The target is an autophagy-related protein from Paramecium: MFQTKTKQKSFRELHTVQERQAIFKDKISHYPDMIPVILEKHPKSKIQHLNKQLYFLPQNIDIYFRMIQFRDTIKSTLQISSKQSLYFHIGNQVLPEDIKLADIYEKKKDSEDGFLYITFSDLEVFGFNSN

The starting design is a 94-residue minibinder: EEEETEKEEEERKRRRRRFFRLFMRLFQKLMRIIVNAEKKGRKKLSPEERKEVKKYLKEMLEEYKDHNGDDDDDSDSMEFMIRMFYNAFKKYIQ

The predicted pose of the binder on its target:
């Protein structure tokens, strides 16, 4: 017995560009030293989604916010087995476990709204083979 | 009545933002303690650092419990950061 796919509207589906820009501006004005992350389950992944999509993470403590620590935190939050593989993507690119969130933010933040969009999944590669 | 007058709602939002800012400043202070210990190559926190961490973490967890029932963006971020801190901190208490 299981719930294999949980439907959740993406943050971009829930909010227009203008709404996302307003949310970003409001949050950064209140929390200027934070990295605003949109964290979502890939729709094709069978793992459970988080209840919320928007998270604020400190940027100036980069030793502890590498993708390894981020992954372990997601696993504990979702009560996922330590043996379950978990991968992170920005767009269609998988992220290595050993890079820092602060470095990723500056290079990969969304140019329109300023959020860092990260998806997580039980599969390393999601996408169509162009073959 | 199930009121939620506009004034009461605004007061609740202001209080929640104040709690979140306080939480974030406490979190950053705690993480700075960990980062400083690691930069100095220490394997353990000083007794004063451990006492401070225990005090603030207890306060943060109690405040979080009081607000967790509201189920808002700030509460979820607080929970996430508590878990991140615990994962980073546990190597200094083991």
């Amino acid at each position: 017995m299981f719930q294999t796919k949980t439907k959740q509207k993406s943050f971009r589906e829930l909010h227009t560009v203008q709404e996302r820009q307003a949310i970003f501006k409001d949050k950064i004005s209140h929390y200027p030293d934070m990295i605003p992350v949109i964290l979502e389950k890939h729709p094709k992944s069978k793992i459970q989604h988080l209840n919320k999509q928007l998270y604020f993470l400190p940027q100036n403590i980069d030793i502890y916010f590498r993708m390894i620590q981020f992954r372990d935190t997601i696993k504990s939050t979702l009560q996922i087995s330590s043996k379950q593989s978990l991968y992170f993507h920005i767009g269609n690119q998988v992220l290595p476990e050993d890079i820092k969130l602060a470095d990723i933010y500056e290079k990969k933040k969304d140019s329109e709204d300023g959020f860092l969009y990260i998806t997580f999944s039980d599969l390393e590669v999601f996408g169509f083979n162009s073959n | 009545e199930e009121e939620e007058t506009e004034k009461e709602e605004e007061e609740r939002k202001r209080r929640r933002r104040r709690f979140f800012r306080l939480f974030m400043r406490l979190f950053q202070k705690l993480m700075r303690i960990i980062v400083n210990a690691e930069k100095k190559g220490r394997k353990k926190l000083s007794p004063e650092e451990r006492k401070e961490v225990k005090k603030y973490l207890k306060e943060m967890l109690e405040e979080y419990k009081d607000h967790n029932g509201d189920d808002d963006d700030d509460s979820d971020s607080m929970e996430f950061m508590i878990r991140m801190f615990y994962n980073a901190f546990k190597k200094y208490i083991q």

The site includes a largely hydrophobic strand running from target L54 to P58, with K52 just before it. One helix contributes K27 and H30, with Y31 following, and another contributes F70, T73 and I74. The binder meets this surface with its first and third helices. All structures and outcomes here come from computational prediction, and none has been confirmed by experiment.

Substitution positions always refer to the binder, and each candidate is compared with its parent, the best design so far.

What happens with F to H at position 20, F to L at 27 and F to K at 80? The candidate ranks far lower, and the starting design remains the parent. There, F20 touches target Y31, F27 touches target P58 and F65, and F80 nestles among target Y55, L57, F70, T73 and I74. The candidate cannot be placed reliably, but a charge in that greasy pocket is a plausible cause.

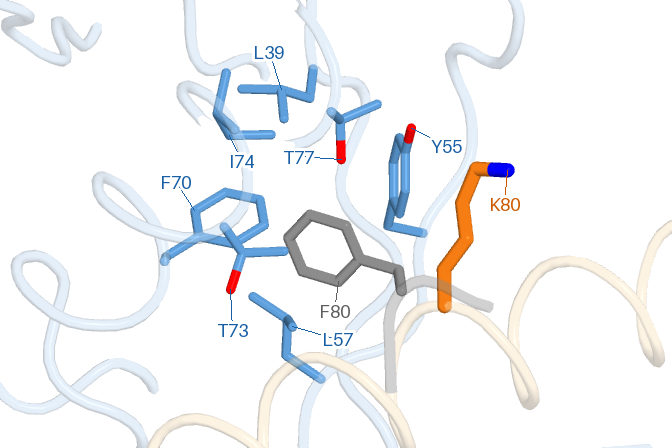
F to K at position 80 near target Y55, L57, F70 and I74, with the old side chain gray, the new one orange and target residues blue. The close-ups each come from a single predicted structure, whose polar contacts are dashed; the text counts only contacts that most of the models share.

How about F to Y at position 20, E to F at 38 and R to P at 83? This ranks worse and is dropped. The parent's F20 meets target Y31, its E38 hydrogen-bonds to target Y64, and its R83 lies against target T77. The new binding mode is uncertain, though proline may disturb the third helix because it lacks a backbone hydrogen-bond donor.

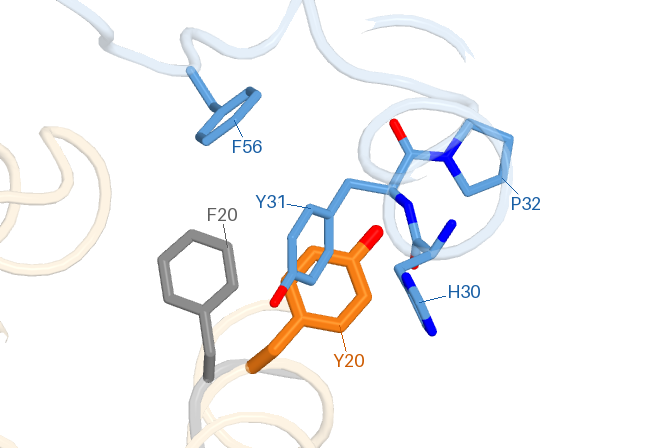
F to Y at position 20, laid onto the parent's pose, near target H30, Y31 and F56.

Does it matter if we make R to M at position 17 and I to F at 34? The ranking hardly moves, so the parent stays. Binder R17 rests against target H30, whereas methionine only grazes H30 and Y31. Binder F34 keeps the isoleucine's contact and backbone hydrogen bond with target Y64, consistent with the even result.

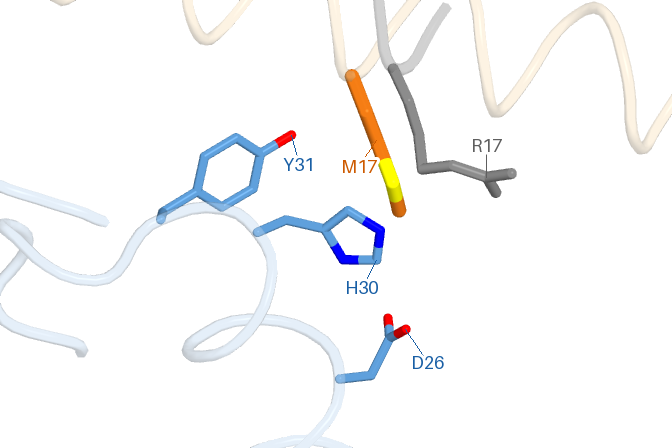
R to M at position 17, with target D26, H30 and Y31.

What follows from E to V at position 38, S to K at 77 and M to D at 84? Binding is predicted to be far worse, and the candidate is set aside without a trustworthy placement. Valine cannot make the hydrogen bond to target Y64. Lysine replaces a small serine bonded to the backbone of target F56, and aspartate puts a charge where methionine touched target F65 and T73. Any of these could contribute.

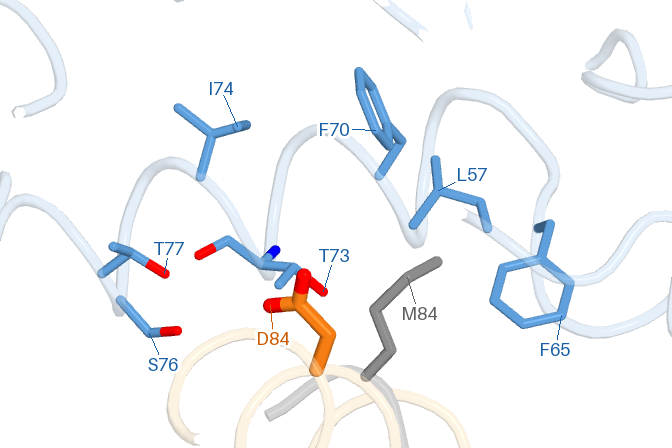
M to D at position 84, laid onto the parent's pose, near target F65, F70 and T73.

Where do D to A at position 72, M to F at 84 and A to D at 88 take us? Far lower in the ranking, so the parent is unchanged. Its loop residue D72 has no lasting target contact, M84 meets target F65 and T73, and A88 sits against target Y64. A carboxylate may be unwelcome beside that ring, but with no dependable pose this is conjecture.

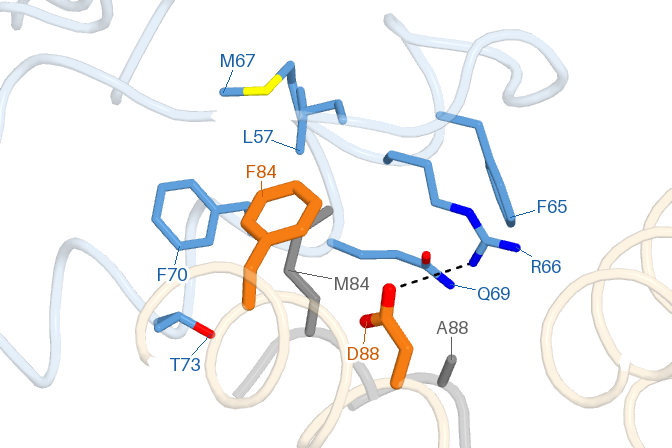
M to F at position 84 and A to D at 88, near target F65, R66, Q69 and T73.

And D to E at position 74 with D to Y at 76? The candidate is predicted to bind far better and becomes the parent. Binder E74 keeps the salt bridge to target K27 and the hydrogen bond to Y31, and its longer chain now also lies against that ring. Binder Y76 touches target K52, as the aspartate did.

Elsewhere, binder R21, Q28 and N87 gain contacts with target Y31, P58 and S76 respectively, while binder M31 leaves target I61 and binder I34 leaves target Y64. Extra reach at 74 may help, but the substitutions are not tested separately.

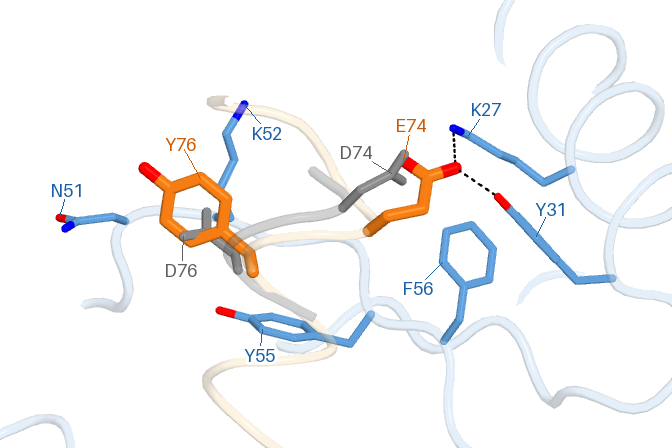
D to E at position 74 and D to Y at 76, with target K27, Y31 and K52.

What do Q to I at position 28, M to L at 81 and R to V at 83 bring? A better ranking, and all three are carried forward. Binder I28 keeps the glutamine's contact with target P58 and adds I61. Where methionine only brushed the strand, binder L81 settles against target L57, P58 and F65. Position 83 switches from target T77 to T73, and binder D71 gains a salt bridge to target K52. Closer nonpolar packing is a likely explanation.

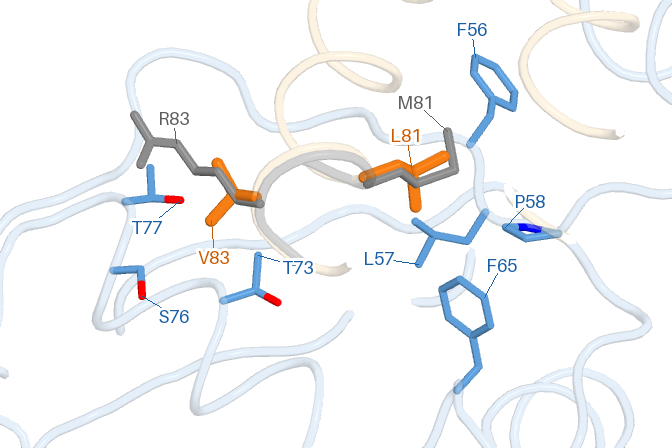
M to L at position 81 and R to V at 83, with target L57, P58, F65, T73 and T77.

How does the design take V to N at position 35, Y to A at 76 and N to V at 87? It ranks higher, giving a new parent. Position 35 leaves target I63 and Y64 and only skims D62, while binder A76 still touches target K52. Position 87 trades hydrogen bonds to target S76 and the D72 backbone for simple contact with D72. Binder D71 exchanges its salt bridge to target K52 for a backbone hydrogen bond. These contacts do not readily explain the gain.

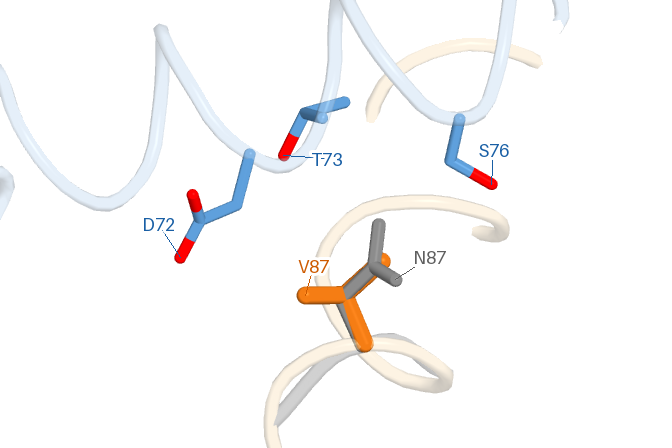
N to V at position 87, with target D72, T73 and S76.

What of R to Q at position 17, N to K at 68 and M to F at 84? The rank is about level, and the parent is kept. Binder Q17 preserves the arginine's hydrogen bond to target H30 and its contact with H30 and Y31, and position 68 makes no steady contact. Binder F84 keeps target Q69 and T73 but loses F65 and F70. This tolerance suggests that phenylalanine alone did not cause the earlier large drop.

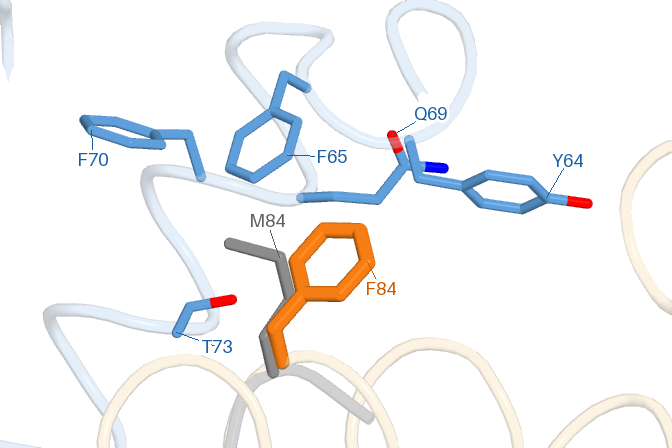
M to F at position 84, with target F65, Q69, F70 and T73.

Suppose R to Q at position 17 comes with F to G at 19? Predicted binding is much the same, and neither is adopted. Glutamine again stands in for arginine at target H30 and Y31. Position 19 has no regular target contact before or after, which may be why losing its ring goes unnoticed.

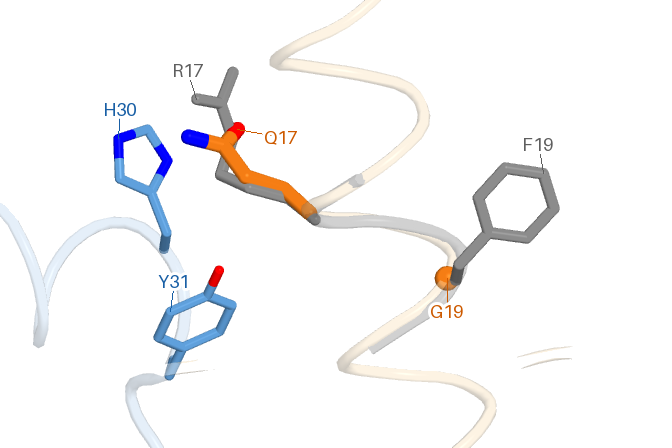
R to Q at position 17 and F to G at 19, with target H30 and Y31.

Would R to Q at position 17, S to T at 77 and K to R at 90 shift things? Not appreciably, so the parent stands. Binder Q17 holds its contacts, and position 90 stays clear of the target. Binder T77, like serine, touches target F56 and hydrogen-bonds to its backbone, apparently because it retains a hydroxyl on a small frame.

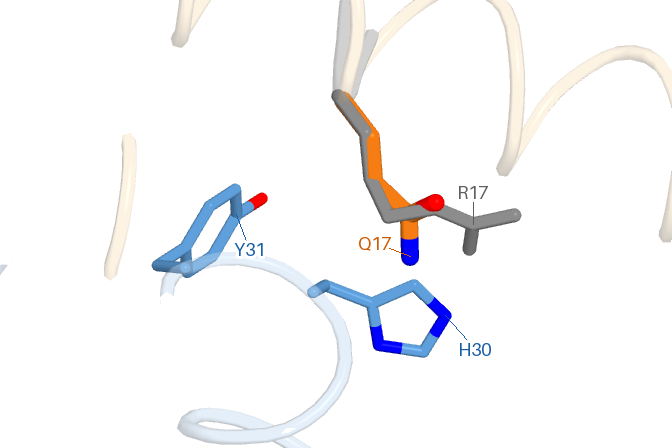
R to Q at position 17, beside target H30 and Y31.

What comes of R to Q at position 17, K to N at 58 and M to F at 84? Another near tie, and the parent continues. Binder Q17 behaves as before, and position 58, in the second helix, does not engage the target. Binder F84 covers target F65, Q69 and T73, much as methionine does, though it misses F70.

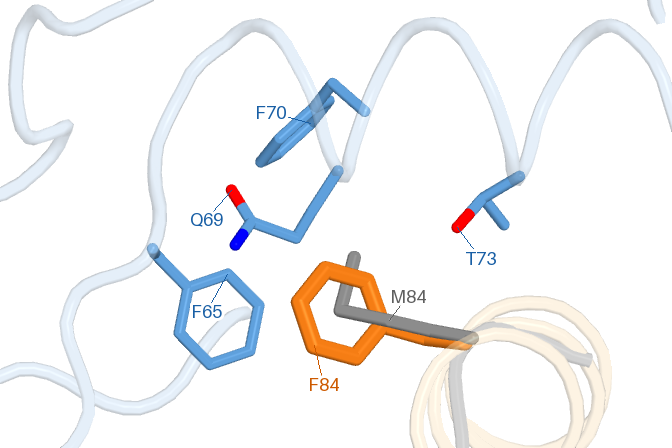
M to F at position 84, beside target F65, Q69, F70 and T73.

How do R to Q at position 21, E to K at 38 and F to P at 80 fare? They rank far worse and are discarded, with no reliable pose. The parent's R21 touches target Y31 and hydrogen-bonds to the H30 backbone, and its E38 forms a salt bridge with target R66, which lysine would be expected to repel. Proline at 80 probably both empties the pocket and strains the helix.

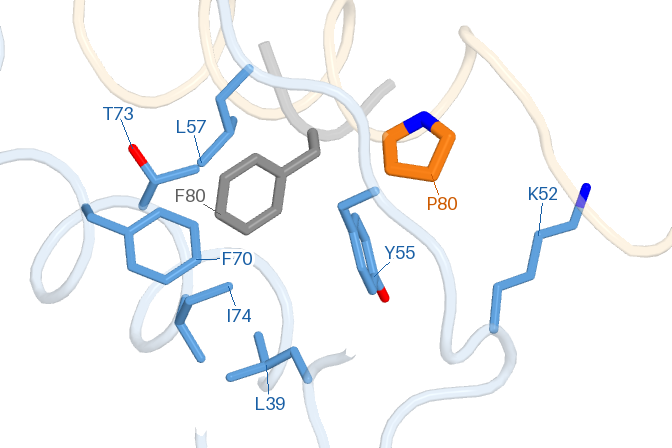
F to P at position 80, with target L39, Y55, L57, F70 and I74.

And if we combine F to L at position 27, A to I at 76 and F to P at 80? The candidate falls far below the parent, which stays, and its placement is unresolved. Leucine removes the ring against target P58 and F65, and isoleucine adds bulk beside target K52. Binder F80 is again the natural suspect, since every replacement accompanies a large drop, although none is made alone.

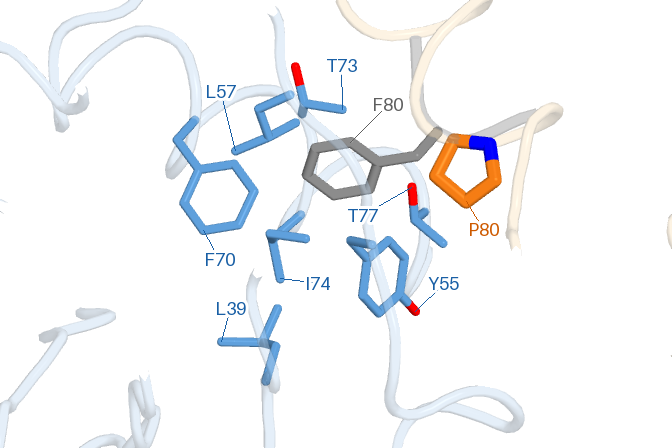
F to P at position 80, near target Y55, L57, F70, T73 and T77.

What is the effect of R to Q at position 17, N to K at 36 and E to Q at 79? The candidate ranks alongside the parent and does not replace it. Binder Q17 maintains the contacts with target H30 and Y31, while positions 36 and 79 make no consistent contact. Binder K13 gains a salt bridge to target D26, with no evident benefit.

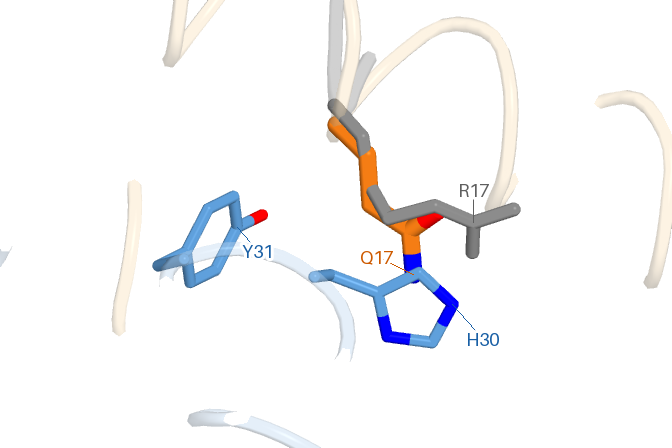
R to Q at position 17, near target H30 and Y31.

What about just E to Q at position 79 and M to F at 84? Predicted binding is essentially unchanged, and so is the parent. Position 79 remains off the interface, and binder F84 matches methionine's contacts with target F65, Q69, F70 and T73. Either large nonpolar side chain seems to serve.

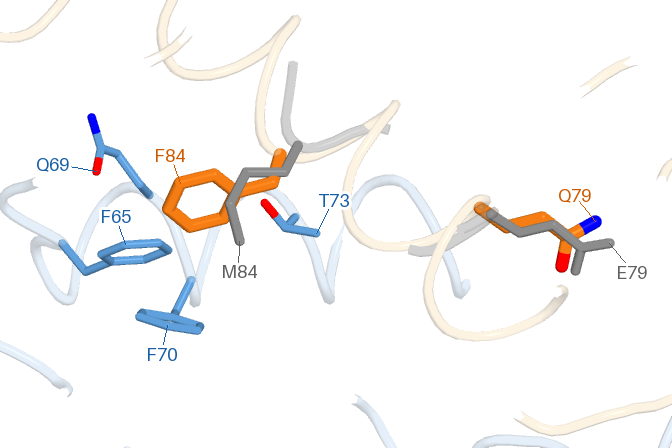
M to F at position 84 and E to Q at 79, with target F65, Q69, F70 and T73.

Where do R to W at position 17 and S to M at 77 land? Far lower, and both are left behind. Binder W17 touches target H30 but loses the hydrogen bond and the Y31 contact. Binder M77 touches target Y55 and F56 without serine's bond to the F56 backbone, while binder F80 and L81 lose target L39 and L57 respectively. Since methionine was tolerated at 17 in the starting design, crowding at 77 seems likelier, though tryptophan may contribute.

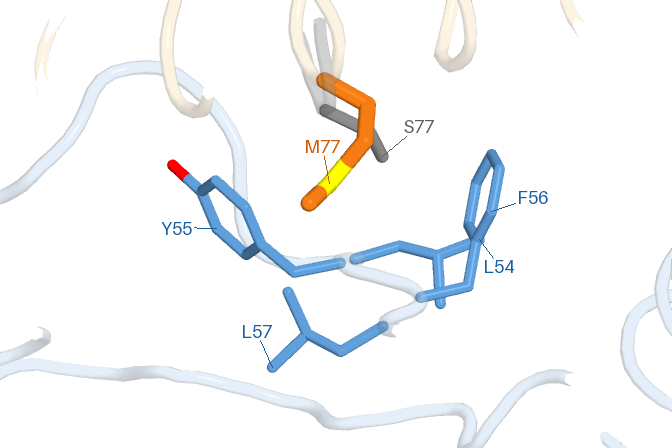
S to M at position 77, with target L54, Y55, F56 and L57.

What happens with I to A at position 28, E to K at 38 and E to T at 74? The candidate is predicted to bind worse and is not kept. Binder A28 no longer reaches target P58 or I61, and binder K38 loses the salt bridge to target R66. Binder T74 still touches target Y31 but gives up the hydrogen bond to it and the salt bridge to K27. Each loss could matter, and new contacts elsewhere apparently do not compensate.

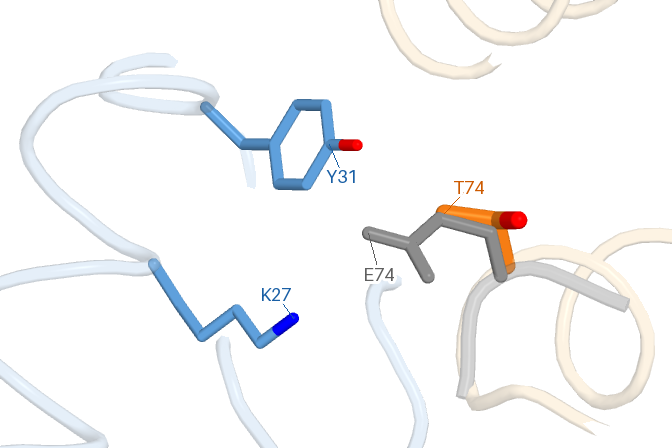
E to T at position 74, with target K27 and Y31.

The best design overall is therefore the parent established by the substitutions at 35, 76 and 87: EEEETEKEEEERKRRRRRFFRLFMRLFIKLMRIINNAEKKGRKKLSPEERKEVKKYLKEMLEEYKDHNGDDDDESASMEFLIVMFYVAFKKYIQ

It ranks far higher than the start and has a confidently predicted interface. Its new residues are I28, N35, E74, A76, L81, V83 and V87.

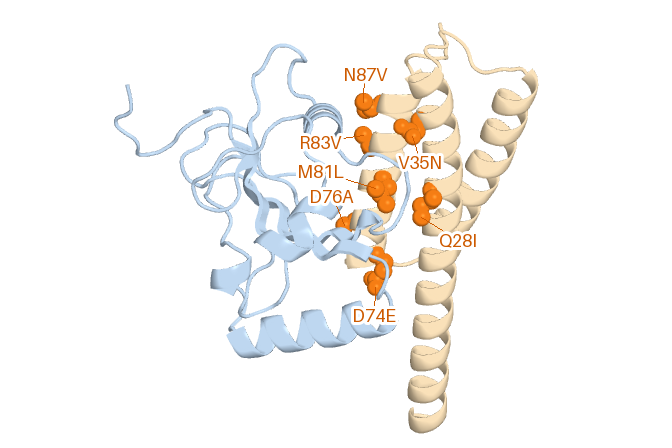
The whole final complex, with the target pale blue, the binder pale orange and side chains that differ from the start as orange spheres.

What does this target want from a binder? The predictions favor a hydrophobic center, with binder F80 in the pocket of target L39, Y55, L57, F70, T73 and I74. Around it they favor leucine at 81, methionine or phenylalanine at 84, and valine at 83 and 87. From the first helix, binder F20 covers target Y31, M34 and F56, while binder M24, F27 and I28 surround target P58.

The favored polar contacts are glutamate at 74 for target K27 and Y31, glutamate at 38 for target R66, and serine or threonine at 77 for the target F56 backbone. Position 17 accepts arginine or glutamine against target H30, and alanine suffices at 76.

The predictions argue against charges at 80, 84 or 88, proline in the third helix, long side chains at 77, and giving up the acids at 38 and 74. Because the substitutions come in groups, each of these warnings remains an inference.